The target is a bacterial DUF2442 domain-containing protein.

Target sequence: MIISPKKVWFDEDSMWVGLNDARVIGVPLAWFPRLLNATVAERERFELSAFGIHWEHLDEDISVEGLLAGQGDLTRTPIKVA

Starting antibody Fv, numbered sequentially along each chain: VH: QVQLQQSGAELVRPGTSVKISCKASGYTFTNKAIGWVKQRPGHGLEWIGDIDPLNGRINYNEKFKGKATLTADTSSSTAYMQLSSLTSEDSAVYFCATGRRRMKYWGQGTTLTVSS VL: DIQMTQSSSSFSVSLGDRTTITCKASEDISSYVAWFQQKPGNAPRLLISGASTLQTGVPSRFSGSGSGKDYTLSITSLQTEDVATYYCQQTARLPLTFGGGTKLEIK

Structure prediction before any mutation:
């Protein structure tokens, strides 16, 4: 079964993703510089797919599988967050 | 309509440098990274690096550090790749393309021939 | 660097048949996979991103699947215009890397 995003919302420091299996995950916006530096309006202009979340105008694509594995921006190696 | 238009084919001698241009139109130039890809017959596709035109940040494939230099000019919506100290191994078709995780729009390719 | 291995370099398929092209990553890439079609003399064309997301204008006979390290591109009802070389690409981490390509020919 593909774990897919159902809804996305933001607070000051975090992006929150509700999944189709009822889990909710939160990740720091700092993991995604293009989101961190975006306006509220730009950040909220996303589209959902079976695999992830997409911002055409920010050139950002985030995999739910990647979020569950602790991955951030593609220039970073997956790391354990302290 | 998004278009990337590359400069024309180059025939150059070993040891020289060449600068390939990639002019973008049909979208806001600073919204997408511009990546560069090398293709030699029988060697497939190699990602050289990319540049973010908004802030000038560059990522190089380590294999091409010192060989390739990426720049962008936002006033002309044009990205450039300079290849230095050319050898026959640099003979290839070079492409520019938008994006990183979704490389959707590609230039037509620039053939570089390095010949004694 | 993440290595992308396409196990077949070429094969021949009959018109109308189903075919699959496989790609294996040297480490988990979390569905950050793109598939490209390239015909001689042309730039690569993006078919699929995120392992399974079909790009606008790409025929629905193309589909992608996989997870972890193992990914596939499927073509149902093969057409003459599908004769091309197909590349997978991982987009999980820099440097971006491509598979070696699979050339599809018609019998």
């Amino acid at each position: 079964m593909i774990i897919s995003p159902k809804k996305v919302w933001f607070d000051e420091d975090s992006m929150w993703v509700g999944l189709n299996d009822a889990r909710v995950i939160g990740v720091p916006l700092a993991w995604f510089p293009r989101l961190l530096n975006a306006t509220v309006a730009e950040r909220e202009r996303f589209e959902l797919s079976a695999f992830g979340i997409h911002w055409e105008h920010l050139d950002e694509d985030i995999s739910v599988e990647g979020l569950l594995a602790g991955q951030g921006d593609l220039t970073r190696t997956p790391i354990k967050v302290a | 309509q998004v278009q990337l238009q590359q400069s024309g084919a180059e025939l150059v001698r070993p040891g020289t440098s060449v600068k390939i241009s990639c002019k973008a139109s049909g979208y806001t130039f600073t919204n997408k990274a511009i990546g560069w890809v090398k293709q030699r017959p029988g060697h497939g596709l190699e990602w050289i690096g990319d540049i973010d035109p908004l802030n000038g940040r560059i990522n190089y494939n380590e294999k091409f550090k010192g060989k390739a230099t990426l720049t962008a000019d936002t006033s002309s919506s044009t990205a450039y790749m300079q290849l230095s100290s050319l050898t026959s191994e640099d003979s290839a078709v070079y492409f520019c393309a938008t994006g990183r995780r979704r490389m959707k729009y590609w230039g037509q390719g620039t053939t570089l021939t390095v010949s004694s | 660097d993440i290595q992308m291995t396409q196990s077949s370099s070429s094969f021949s398929v009959s018109l109308g048949d189903r075919t699959t092209i496989t790609c294996k990553a040297s480490e988990d890439i979390s569905s950050y996979v793109a598939w490209f079609q390239q015909k001689p003399g042309n730039a690569p064309r993006l078919l699929i991103s995120g392992a399974s997301t079909l790009q606008t204008g790409v025929p629905s006979r193309f589909s992608g699947s996989g997870s972890g390290k193992d990914y596939t591109l499927s073509i149902t009802s093969l057409q003459t215009e599908d004769v091309a070389t197909y590349y997978c690409q991982q987009t999980a981490r820099l440097p971006l890397t491509f598979g070696g390509g699979t050339k599809l020919e018609i019998k």

All structures and outcomes are computed, with the effect of each substitution inferred from a model's assessment of the predicted interface.

Design 1 combines heavy-chain A33R with light-chain S30L+L94Y and is predicted to bind much more tightly than the starting antibody. In CDR-H1, A33 only grazes the target, whereas R33 forms a salt bridge and backbone hydrogen bonds with target D59, despite lying near the like-charged target R34. In CDR-L1, L30 gives up serine's hydrogen bond to target Q71 but extends its packing from target E65 to G66, A69 and Q71. Y94 in CDR-L3 covers target L74 and T75, as leucine did. Heavy-chain R100 also gains salt bridges to target E60 and D73. The individual contributions are unresolved, and all three substitutions enter the template, the best design so far.

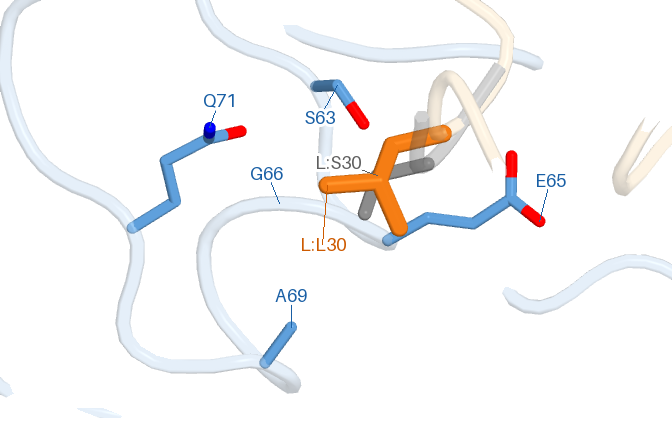
Light-chain S30L beside target S63, E65, G66, A69 and Q71, with the old side chain in gray, the new one in orange and target residues in blue. Throughout, dashed lines are the polar contacts of just the one model drawn; the description keeps to bonds found in a majority of the models.

Design 2 carries light-chain Y32D, and predicted affinity falls sharply. In the template, this CDR-L1 tyrosine rests against target F51, I62 and S63 and hydrogen-bonds to the S63 backbone. The variant cannot be placed reliably, but a short, charged side chain is plausibly a poor replacement on this partly hydrophobic patch.

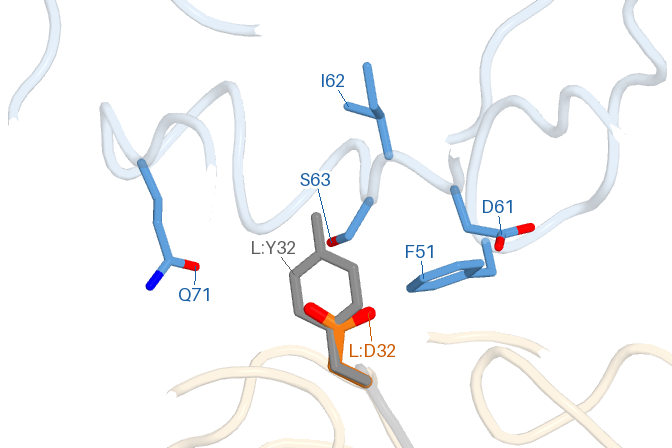
Light-chain Y32D, overlaid on the earlier design's pose, with target F51, D61, I62, S63 and Q71.

Design 3, light-chain Y32F, is much less likely to bind, by the model. Its binding mode is also uncertain. Because phenylalanine keeps the ring and lacks only the hydroxyl, the hydrogen bond to the target S63 backbone appears important.

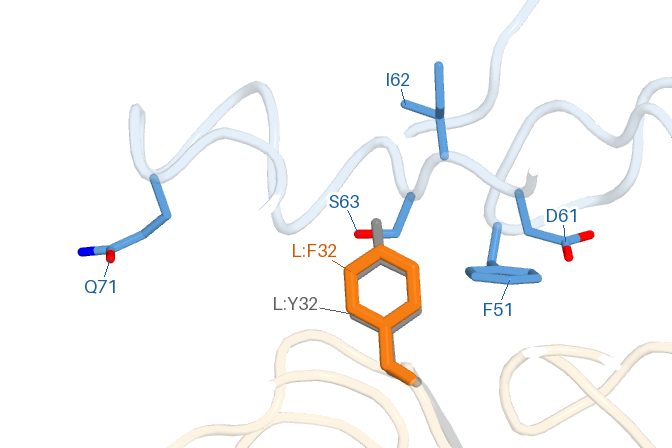
Light-chain Y32F with target F51, D61, I62, S63 and Q71.

In design 4, heavy-chain R101Y is predicted to be strongly deleterious. R101 in CDR-H3 hydrogen-bonds to the backbone of target D61 and lies against D61 and L74. Tyrosine instead contacts target E60 and D61 and hydrogen-bonds to D73, while heavy-chain R100 loses its salt bridge to E60. This acidic stretch seems better served by a flexible, positive side chain.

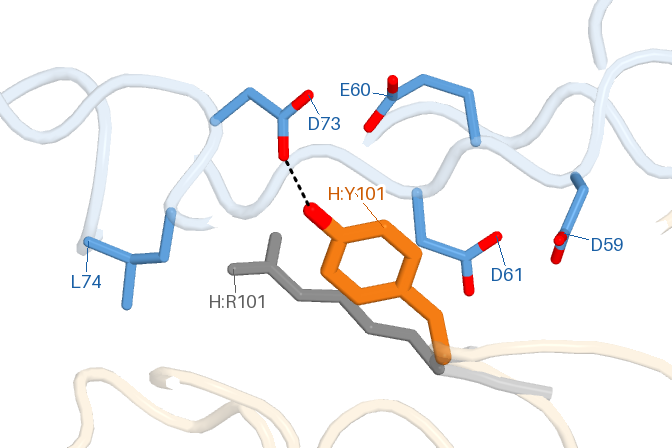
Heavy-chain R101Y with target D59, E60, D61, D73 and L74.

For design 5, heavy-chain R33L+R101Y, predicted binding is greatly reduced. L33 makes only marginal contact where arginine paired with target D59, and Y101 again lacks the hydrogen bond to the target D61 backbone. Since R101Y is unfavorable alone, the cost of R33L cannot be separated.

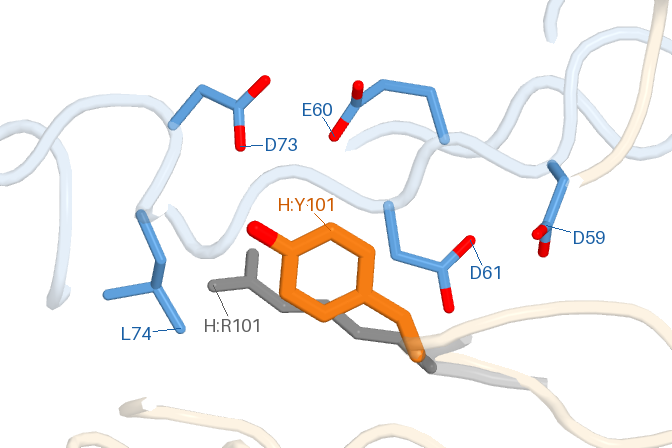
Heavy-chain R101Y in design 5, with target D59, E60, D61, D73 and L74.

Design 6 introduces heavy-chain D52G+R57N in CDR-H2 and is predicted to bind far more weakly. D52 had formed a salt bridge with target R34, whereas R57 only brushed target T75. Neither replacement keeps a stable contact, and the backbone hydrogen bonds from heavy-chain T30 and N31 to R34 disappear. Weaker anchoring of R34 is a likely explanation, although neither substitution is tested alone.

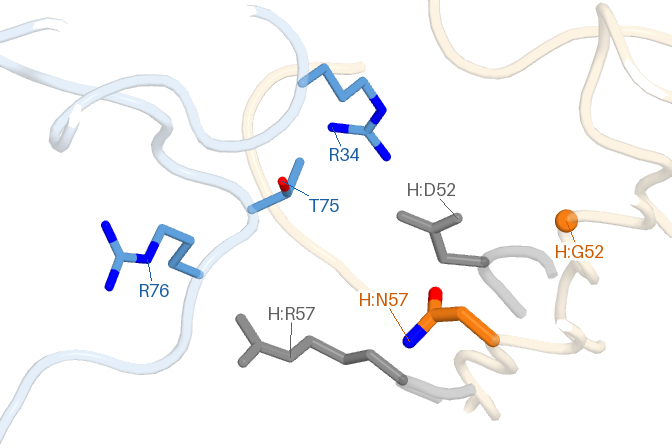
Heavy-chain D52G+R57N with target R34, T75 and R76.

Design 7 pairs heavy-chain R33K with light-chain Y94V, and predicted affinity drops steeply. No dependable complex emerges. Lysine keeps the charge but may not reproduce arginine's hydrogen bonding to target D59, and valine offers less surface to target L74 and T75. Either change could be responsible.

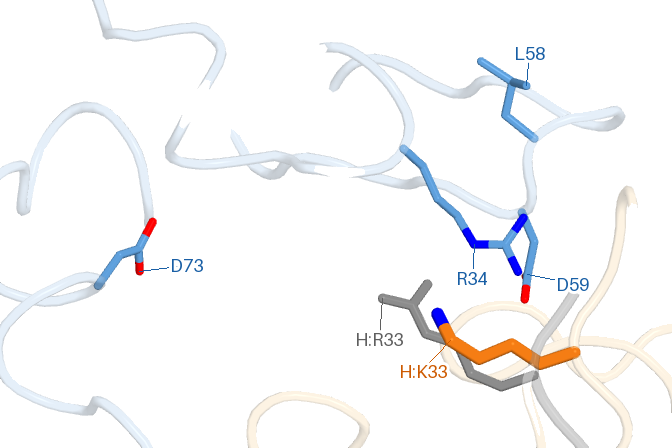
Heavy-chain R33K with target R34, L58, D59 and D73.

With light-chain S31L in design 8, predicted binding is improved. Serine in this CDR-L1 position contacts target F51 and hydrogen-bonds to target E65, whereas leucine packs against both. Added nonpolar surface beside the F51 ring apparently outweighs the lost hydrogen bond. This design becomes the template.

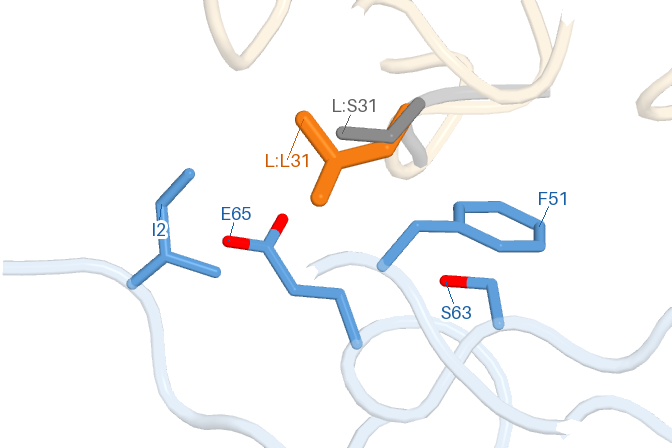
Light-chain S31L with target I2, F51, S63 and E65.

Design 9, heavy-chain N59R, is far less likely to bind, by the model. N59 in CDR-H2 has only slight contact with target T75, and the variant has no well-defined placement. The contacts do not explain the loss.

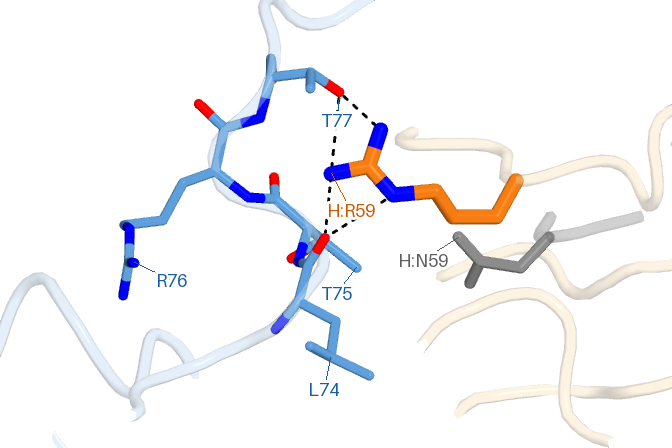
Heavy-chain N59R with target L74, T75, R76 and T77.

Light-chain L30V, in design 10, is predicted to be strongly deleterious. Valine retains the backbone hydrogen bond to target S63 and the packing against E65 and G66, but no longer reaches A69 or Q71. Light-chain A92 also loses its backbone hydrogen bond to Q71. Position 30 thus seems to need leucine's length as well as its nonpolar character.

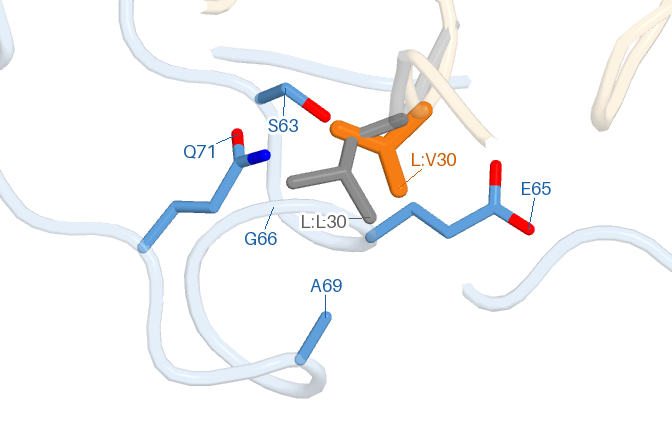
Light-chain L30V with target S63, E65, G66, A69 and Q71.

Design 11 reverts two positions, light-chain L30S+Y94L, and is predicted to bind much more weakly. S30 loses the packing against target G66, A69 and Q71, and L94 contacts target T75 in place of L74. Heavy-chain R101 gains a salt bridge to target D73, but heavy-chain T30 and L54 lose contact with target R34. Heavy-chain R33 is still present, so it evidently cannot sustain the template's predicted affinity without these light-chain residues.

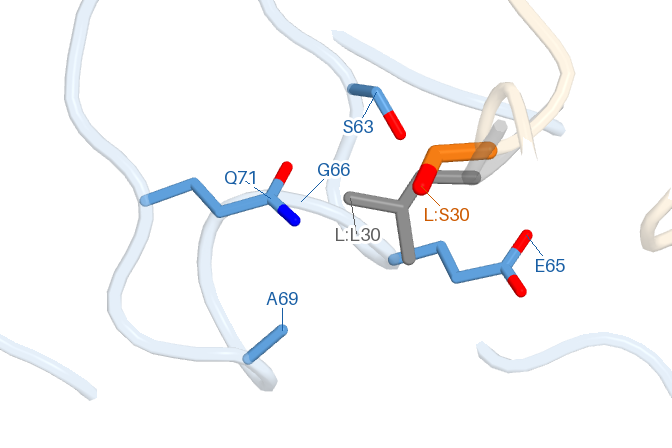
Light-chain L30S in design 11, with target S63, E65, G66, A69 and Q71.

In design 12, light-chain L30S+R93K, predicted affinity falls markedly. Position 93 in CDR-L3 is peripheral as either arginine or lysine. S30 again leaves target G66, A69 and Q71 uncovered, and the hydrogen bond from light-chain A92 to Q71 is lost. The resemblance to L30V points to position 30, without excluding an effect of R93K.

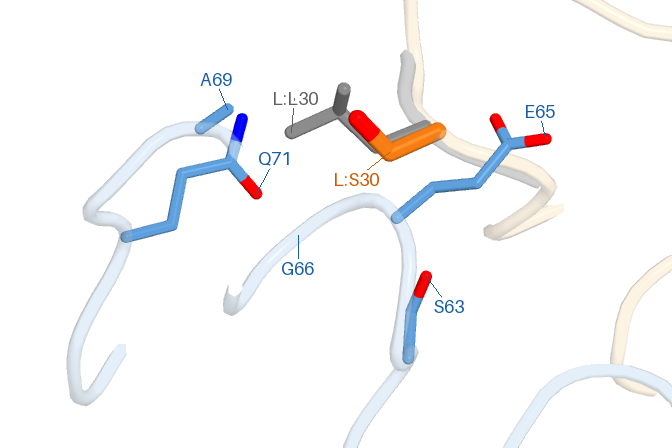
Light-chain L30S in design 12, with target S63, E65, G66, A69 and Q71.

Design 13 combines heavy-chain K32N with light-chain A92T, and predicted binding is reduced. N32 in CDR-H1 stays against target D59 but lacks lysine's salt bridge and hydrogen bond to target E56. T92 in CDR-L3 loses the backbone hydrogen bond to target Q71 and only skims the surface. Either loss may contribute.

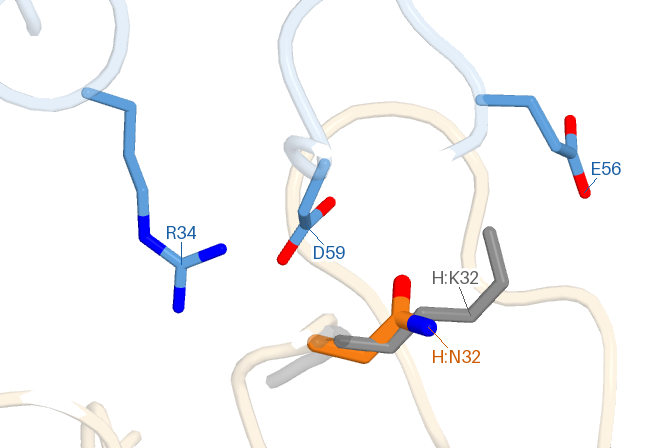
Heavy-chain K32N with target R34, E56 and D59.

Design 14, heavy-chain R33A with light-chain L30S+Y94L, is predicted to bind far more weakly. It undoes design 1 while keeping light-chain L31. A33 cannot pair with target D59, S30 recovers its hydrogen bond to target Q71 at the expense of broader packing, and L94 contacts target L74 and T75. Heavy-chain R100 also loses its bonds to target D59 and E60. The result supports the design 1 substitutions as a group.

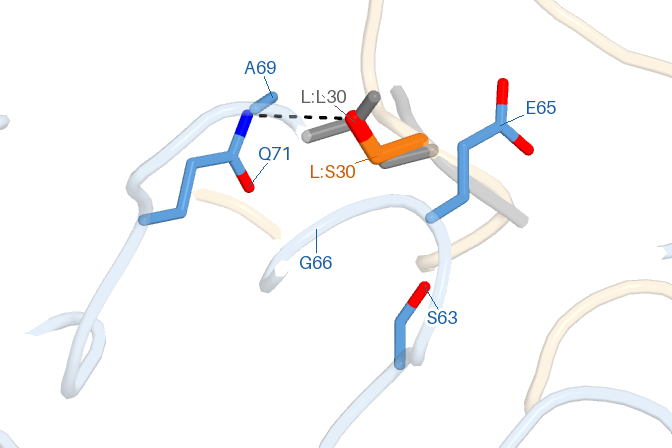
Light-chain L30S in design 14, with target S63, E65, G66, A69 and Q71.

In design 15, heavy-chain R100N together with light-chain Y94F is predicted to be deleterious. N100 in CDR-H3 keeps contact with target L74 but loses the salt bridges to E60 and D73 and the backbone hydrogen bond to D59. F94 still covers L74 and adds target T75. Heavy-chain R33 picks up a salt bridge to D73, perhaps compensating in part. The lost charge is the more evident cause, though it is not isolated.

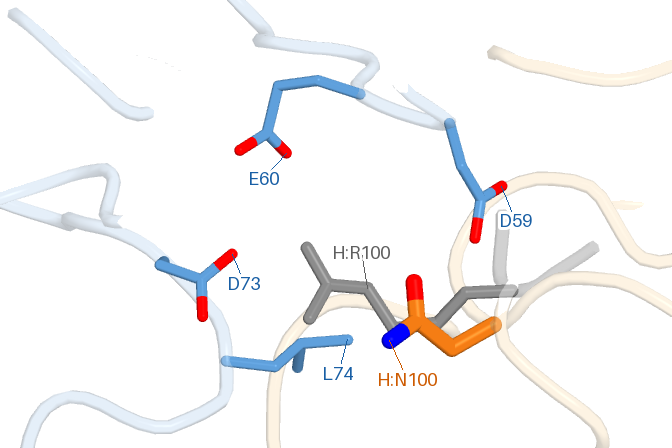
Heavy-chain R100N with target D59, E60, D73 and L74.

Design 16 carries heavy-chain T30I+D52Y and light-chain G50R, and is much less likely to bind, by the model. In the template, T30 and D52 hold target R34 through a backbone hydrogen bond and a salt bridge, respectively, and G50 in CDR-L2 sits at the edge of target F51. The variant's position is uncertain. Removal of the acidic partner for R34 and crowding near F51 are both possible causes.

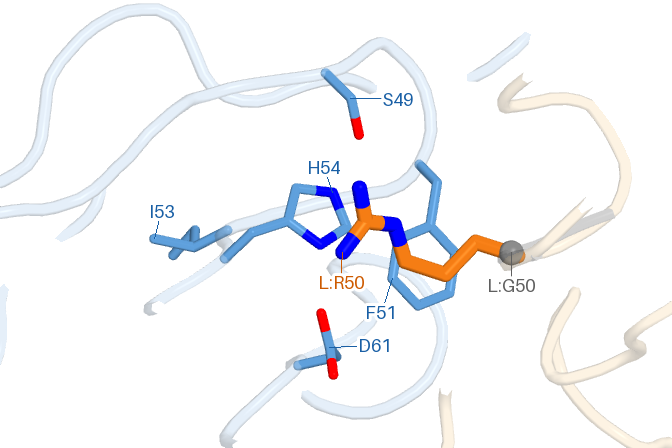
Light-chain G50R, overlaid on the earlier design's pose, with target S49, F51, I53, H54 and D61.

For design 17, heavy-chain R102G with light-chain T91S+A92L, predicted binding is greatly reduced. Glycine removes the CDR-H3 salt bridges to target E56 and D61. In CDR-L3, position 91 remains marginal, and L92 trades a backbone hydrogen bond to target Q71 for packing. Light-chain Y32 also loses contact with target I62. The missing arginine is a plausible cause, but the three effects are confounded.

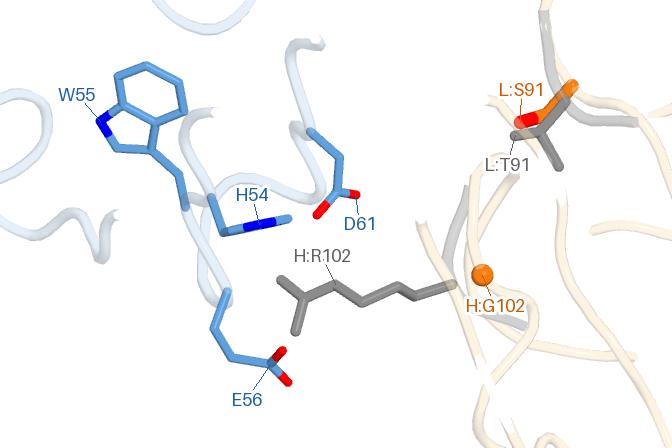
Heavy-chain R102G and light-chain T91S with target H54, W55, E56 and D61.

Design 18 introduces light-chain L31T+T91V, and predicted affinity rises. T31 preserves leucine's packing against target F51 and E65 and adds a hydrogen bond to target S63. V91, like threonine, makes little contact with target L74. Light-chain A51 and S52 now lie against F51, while light-chain Y32 loses that contact and A92 loses its hydrogen bond to target Q71. Threonine's mix of packing and hydrogen bonding may suit the site, although V91 could act indirectly. Both substitutions are retained.

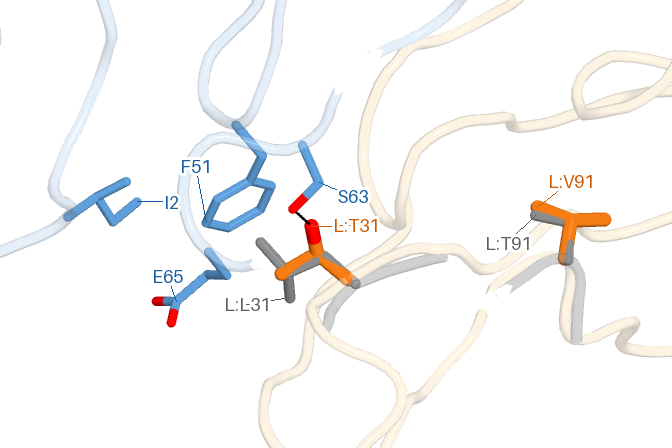
Light-chain L31T+T91V with target I2, F51, S63 and E65.

Design 18 is the best overall. It differs from the starting antibody by heavy-chain A33R and light-chain S30L+S31T+T91V+L94Y, has a confidently modelled interface, and is predicted to bind much more tightly.

Final sequence: VH: QVQLQQSGAELVRPGTSVKISCKASGYTFTNKRIGWVKQRPGHGLEWIGDIDPLNGRINYNEKFKGKATLTADTSSSTAYMQLSSLTSEDSAVYFCATGRRRMKYWGQGTTLTVSS VL: DIQMTQSSSSFSVSLGDRTTITCKASEDILTYVAWFQQKPGNAPRLLISGASTLQTGVPSRFSGSGSGKDYTLSITSLQTEDVATYYCQQVARYPLTFGGGTKLEIK

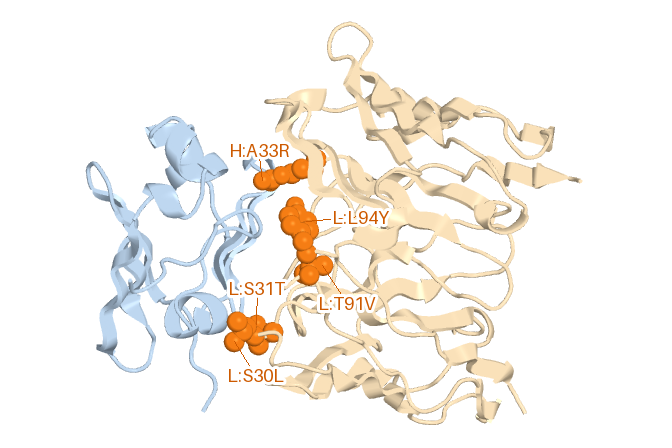
The final complex, with the target in pale blue, the antibody in pale orange and side chains that differ from the start as orange spheres.

The predictions favor a basic heavy-chain surface facing the acidic target residues E56, D59, E60, D61 and D73. Heavy-chain K32, R33, R100, R101 and R102 supply it, and heavy-chain D52 provides the opposite charge for target R34. Of these, only R101 is tested alone, so support for the others comes from combined substitutions and modelled contacts.

On the light chain, the predictions favor close packing with specific hydrogen bonds. Leucine at position 30 spans target E65, G66, A69 and Q71, and tyrosine at 32 supplies a ring and a hydroxyl for target I62 and S63. Position 31 prefers more nonpolar surface than serine offers beside target F51, with threonine, accompanied by V91, faring best. Tyrosine at 94 covers target L74, although its own contribution is unresolved.

The predictions disfavor shortening light-chain L30, replacing light-chain Y32 even with phenylalanine, and removing the heavy-chain charges that pair with the target. Extra positive charge is not favored everywhere, as heavy-chain N59R shows.